# A minibinder against the Tdi1 C-terminal domain-containing protein

The target is a T6SS immunity protein Tdi1 C-terminal domain-containing protein from Burkholderiales.

Target sequence: MNLSDALLHPSEYDGAEISAYWQPVIGDNSSVLHVSVFGNLFLLNEQGHVLLLDSWSGDIHGVSESYEQYKTDVGTDPEFFRSWFLTDLIELLDAGGMTRGAGQVFAPFVSPALGGRLVLENFSTAPIKTYAALSSGEVLARRKV

Starting binder: MKRRRRLKDPEEKEEILKVLLEKAIKTIEEVRKDPDALEEFAEKVASSVPGVDSDLTFELIRRLRELTTNLTWEEFMAIKALVSYYIELFFV

Every structure and binding outcome here is a prediction, with no measurement behind it.

## E39D, W73Y, F76Y, M77H

As a result of E39D, W73Y, F76Y and M77H, predicted affinity falls below that of the starting binder, which remains the template. No reliable pose emerges. In helix 4, binder W73 normally nestles among target A107, F109, A126, T130, Y131 and L134, while binder F76 and M77 meet F109 and L134. More polar rings may suit this largely hydrophobic patch poorly.

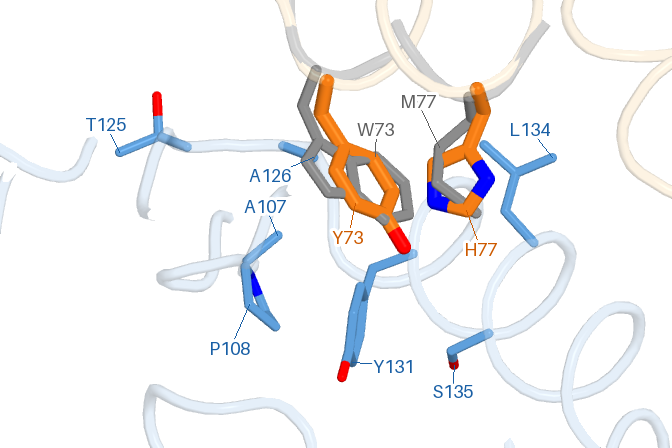
W73Y and M77H near target A107, Y131 and L134, with old side chains gray, new ones orange and target residues blue. Only one of the repeated predictions is pictured each time, with dashes for its possible hydrogen bonds; the discussion ignores those that don't recur across predictions.

## A46M, K80H

The A46M and K80H swaps hurt predicted binding and leave the docking uncertain. Binder A46, in helix 2, rests on target G137. Binder K80 forms a salt bridge with target E138 and hydrogen-bonds to the F109 backbone, links that a shorter, mostly neutral histidine probably cannot reproduce.

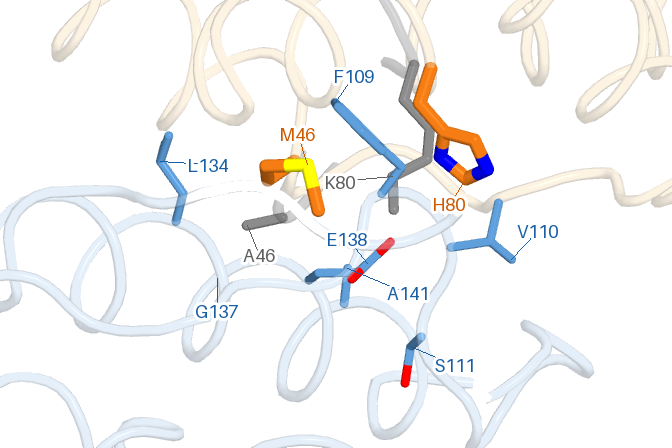
A46M and K80H laid onto the template's pose, near target F109, G137 and E138.

## F41E, E74D

The F41E, E74D variant is predicted to bind more weakly than the template, with no dependable pose. Binder F41 has no steady target contact, so a charge there may instead disturb the fold. Shortening binder E74 could loosen its contact with target T130.

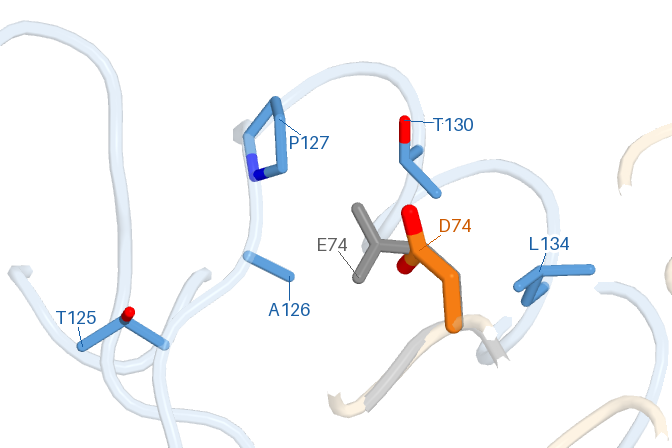
E74D near target P127 and T130.

## V45I, F76W

With V45I and F76W, predicted affinity is neither gained nor lost, so the template stays. Binder residue 45 moves from target E138 to L134. The new tryptophan still lies against target F109 and adds a hydrogen bond to its backbone, but binder K80 loses its own, perhaps cancelling the gain.

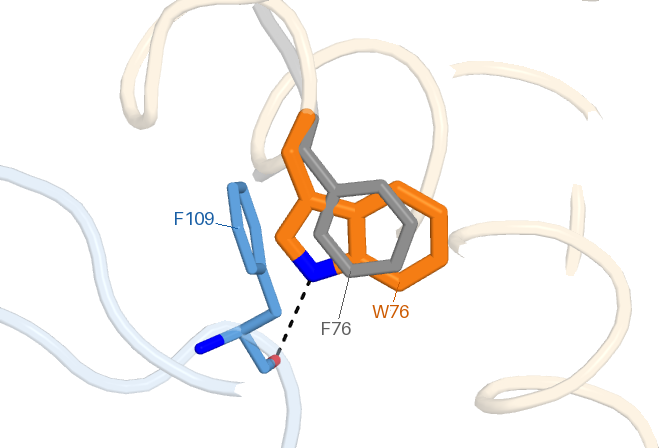
F76W beside target F109.

## F41M, A42G, F76H, K80R

Together, F41M, A42G, F76H and K80R hurt modelled binding, and the complex is unresolved. Glycine removes the methyl group that meets target L134 and may loosen helix 2, while histidine offers target F109 a more polar partner. Arginine keeps the charge at binder position 80 but alters its geometry.

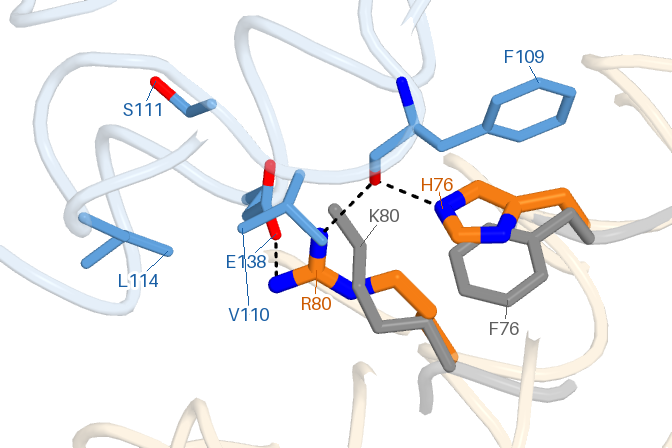
K80R and F76H near target F109 and E138.

## F41E, A42T, V45L, R65H

The F41E, A42T, V45L, R65H variant is a weaker predicted binder than the template. It alters helix 2 residues facing target L134 and E138, and the helix 3 arginine that hydrogen-bonds to the target E121 backbone. Without a trustworthy pose, the cause is unclear.

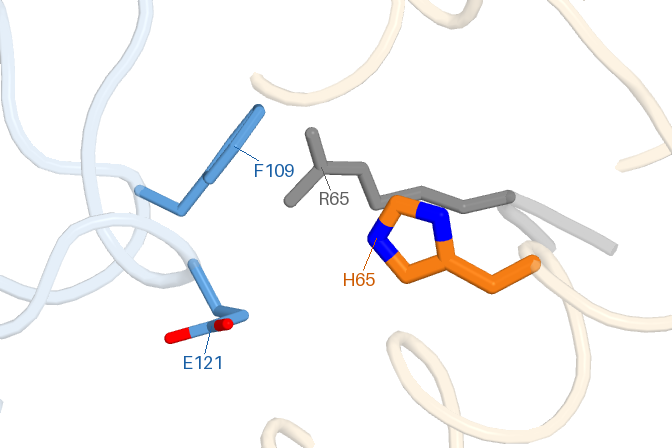
R65H near target F109 and E121.

## A46E, W73F

As a result of A46E and W73F, computed affinity drops and no clear pose remains. Phenylalanine is smaller than binder W73 and lacks a ring NH to bond with the target P108 backbone. Glutamate at binder position 46 may also be repelled by target E138.

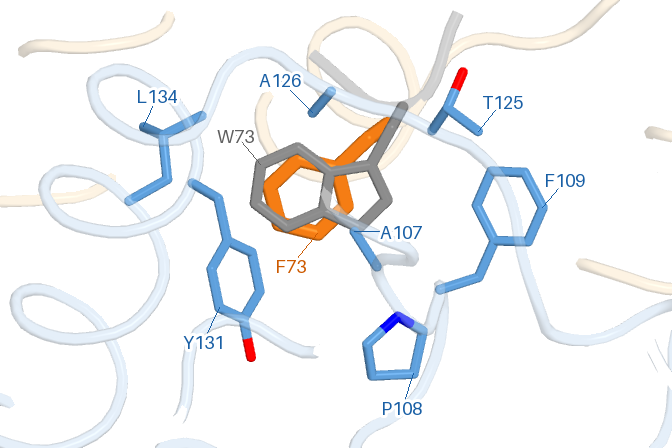
W73F near target P108, F109 and Y131.

## F41Y, F58M, F76V, K80L

The F41Y, F58M, F76V and K80L swaps hurt predicted binding, leaving the binder's placement in doubt. Binder F58 only grazes target E121 in the template. Likelier costs are leucine's inability to form a salt bridge with target E138 and valine's smaller surface for covering target F109.

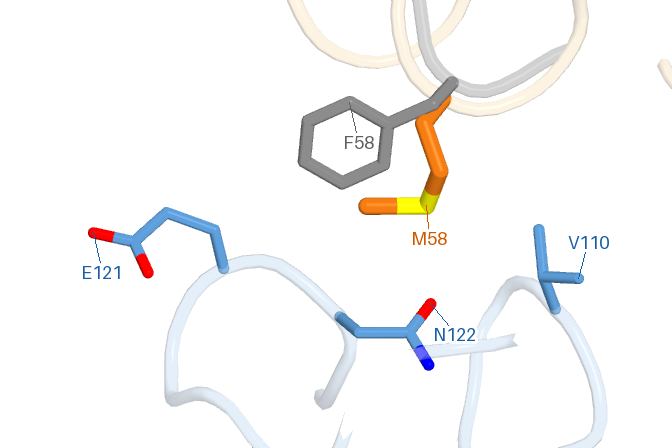
F58M near target V110, E121 and N122.

## I16G, E39V, E43L, A46Q

The I16G, E39V, E43L, A46Q variant is predicted to bind far more strongly than the template, and replaces it. The pose shifts. Where neither glutamate made steady contact, binder V39 now meets target T130 and L134, and binder L43 meets A133 and L134. Binder Q46 keeps alanine's contact with target G137, reaches E138 and hydrogen-bonds to the L134 backbone.

Helix 2 plausibly gains by offering nonpolar side chains to a nonpolar stretch of target helix, though no swap is isolated. Binder G16, in helix 1, has no steady target contact.

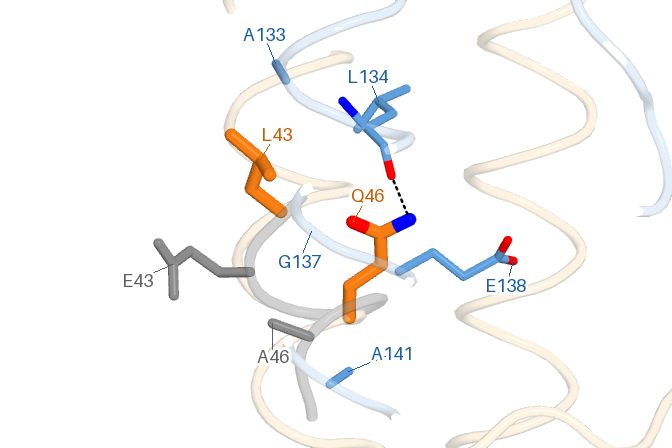
A46Q and E43L near target A133, L134, G137 and E138.

## F76L, M77F

With F76L and M77F, predicted affinity declines, and neither swap is kept. Binder L76 still meets target F109, and binder F77 presses on L134 and E138, which methionine only brushed. However, binder Q46 loses its hydrogen bond and W73 leaves target T130, suggesting that the rigid ring displaces other contacts.

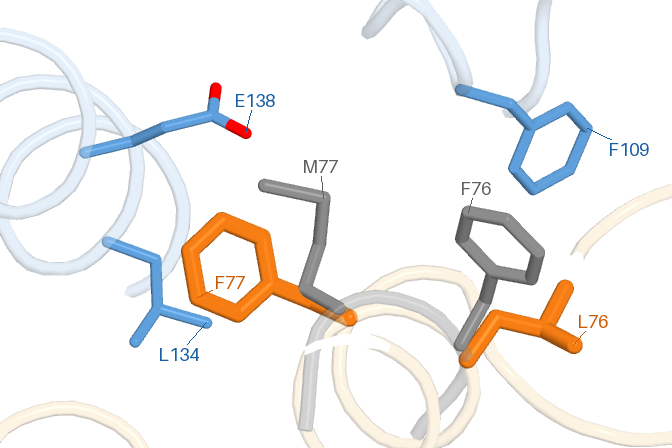
M77F and F76L near target F109, L134 and E138.

## Q46V, S47Q, P50Y, F76Y

The Q46V, S47Q, P50Y and F76Y swaps badly hurt predicted binding and yield no credible pose. Valine cannot supply glutamine's side-chain hydrogen bond to target L134. Added bulk at binder positions 47 and 50 might also disturb the backbone bond from S47 to target K144.

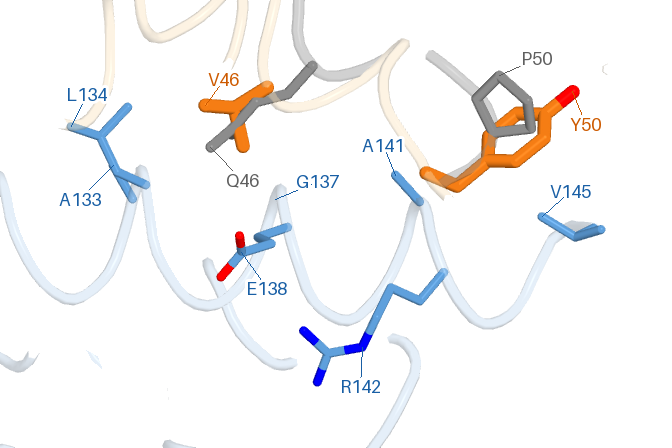
Q46V and P50Y near target L134, G137, A141 and R142.

## P50G, R62F

The P50G, R62F variant is a stronger predicted binder and becomes the template. The loop glycine, like the proline before it, only skims the target near A141, and binder F62 in helix 3 newly grazes target G115. Binder M77 settles onto target L134 and E138, while binder Q46 and F58 shed some contacts. A more flexible loop may help, but the contacts give no clear explanation.

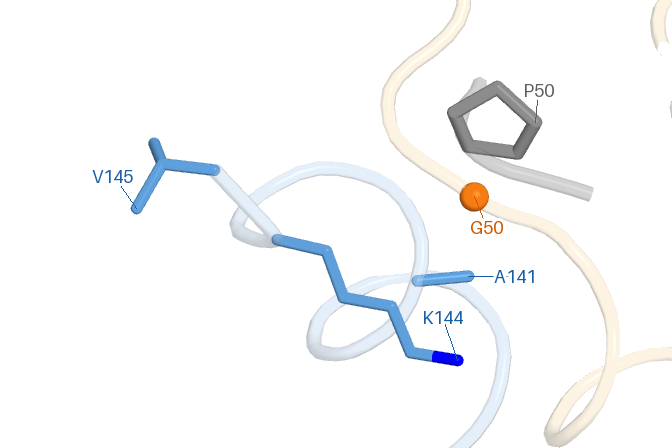
P50G near target A141, K144 and V145.

## L20V, A42V

As a result of L20V and A42V, much predicted affinity is lost. Binder V42 engages target L134 more fully than alanine did, but binder V39 leaves target T130. Position 20, in helix 1, has no steady target contact either way. These small shifts hardly explain the drop, so the binder's internal packing may be involved.

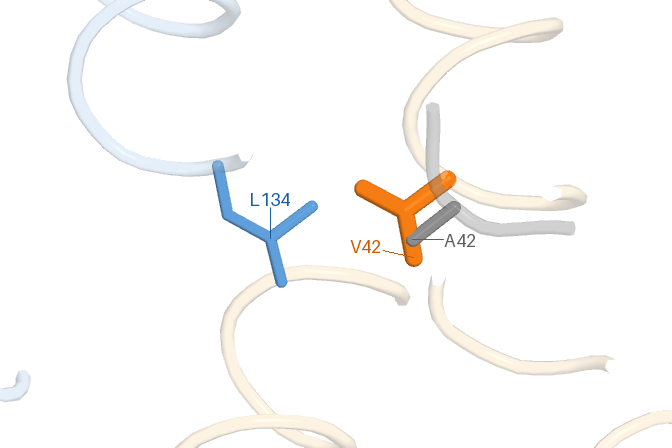
A42V beside target L134.

## R65H, M77Q

The R65H and M77Q swaps hurt modelled binding. Binder R65 lay against target F109 and V110 and bonded to the E121 backbone, whereas histidine merely brushes E121. Binder Q77 gains a hydrogen bond to the target F109 backbone but leaves E138, and helix 2 loses contacts with target T130 and K144. The gains apparently fail to compensate.

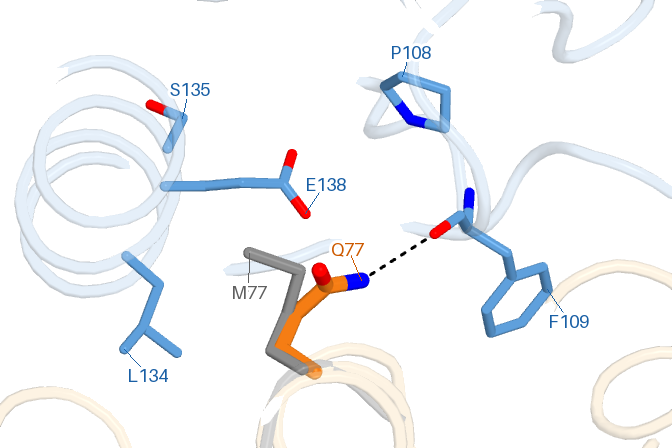
M77Q near target F109, L134 and E138.

## F58L, R65H

The F58L, R65H variant is about level with the template in predicted binding and is not adopted. Leucine preserves phenylalanine's contact with target L114. This time histidine keeps arginine's contacts, including the target E121 bond, and adds N122, suggesting that these interactions matter more than the residue supplying them.

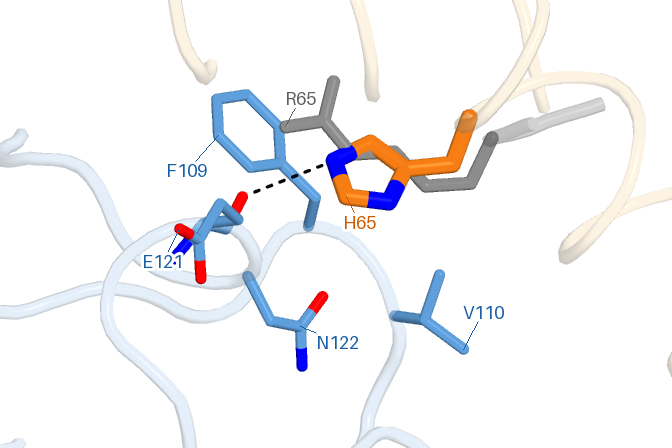
R65H near target F109, V110, E121 and N122.

## E74R, F76M

With E74R and F76M, computed affinity falls sharply and no reliable pose is found. One helix 4 swap reverses the charge beside target T130, and the other removes the aromatic partner of target F109. Either could be responsible.

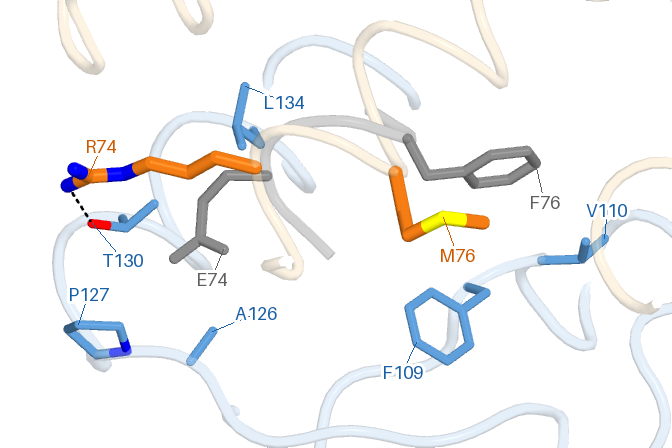
E74R and F76M near target F109 and T130.

## G51Y, W73V

The G51Y and W73V swaps severely hurt predicted binding. Valine reaches target A107, F109 and S124, but gives up A126, T130, Y131, L134 and the P108 hydrogen bond. An underfilled pocket probably outweighs the loop tyrosine's new contact with target R142.

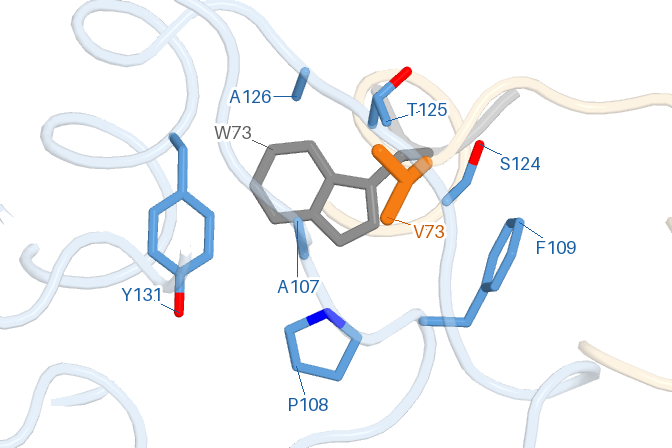
W73V near target A107, P108, F109 and Y131.

## Q46E, R65L, E74S, F76M

The Q46E, R65L, E74S, F76M variant is a far weaker predicted binder than the template, and its pose is uncertain. Glutamate may repel target E138, leucine's side chain cannot hydrogen-bond to target E121, and serine and methionine may cover target T130 and F109 less well.

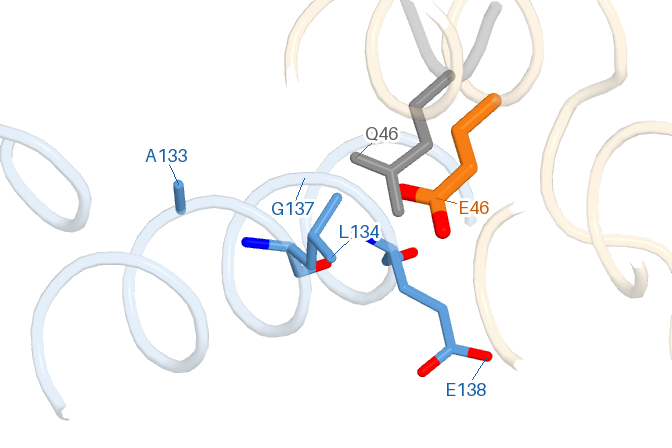
Q46E near target L134, G137 and E138.

## The final design and what the target favors

The best design carries I16G, E39V, E43L, A46Q, P50G and R62F. Its interface is confidently modelled, and it is predicted to bind far better than the start.

Final binder: MKRRRRLKDPEEKEEGLKVLLEKAIKTIEEVRKDPDALVEFALKVQSSVGGVDSDLTFELIFRLRELTTNLTWEEFMAIKALVSYYIELFFV

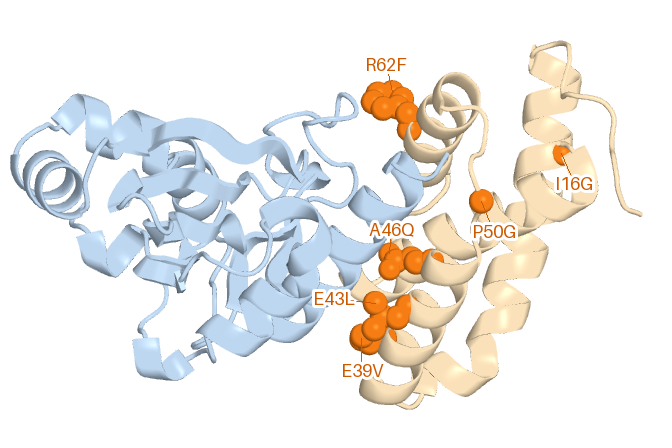
The final complex, with the target pale blue, the binder pale orange and changed side chains as orange spheres.

In binder helix 4, the predictions favor tryptophan at 73 to fill the hydrophobic pocket and bond to target P108, phenylalanine or tryptophan at 76 against target F109, flexible methionine at 77 on target L134, and lysine at 80 paired with target E138. Binder E74 covers target T130.

In helix 2, they favor nonpolar side chains at 39 and 43 around target L134, a small alanine at 42, and a neutral hydrogen-bond donor such as glutamine at 46. Helix 3 contributes a hydrophobic residue at 58 against target L114 and a donor at 65 for the target E121 backbone.

The predictions disfavor variants that shrink 73, replace lysine 80, put an acid at 41 or 46, or make 77 polar or aromatic. Because every variant combines swaps, these preferences for individual positions remain inferences.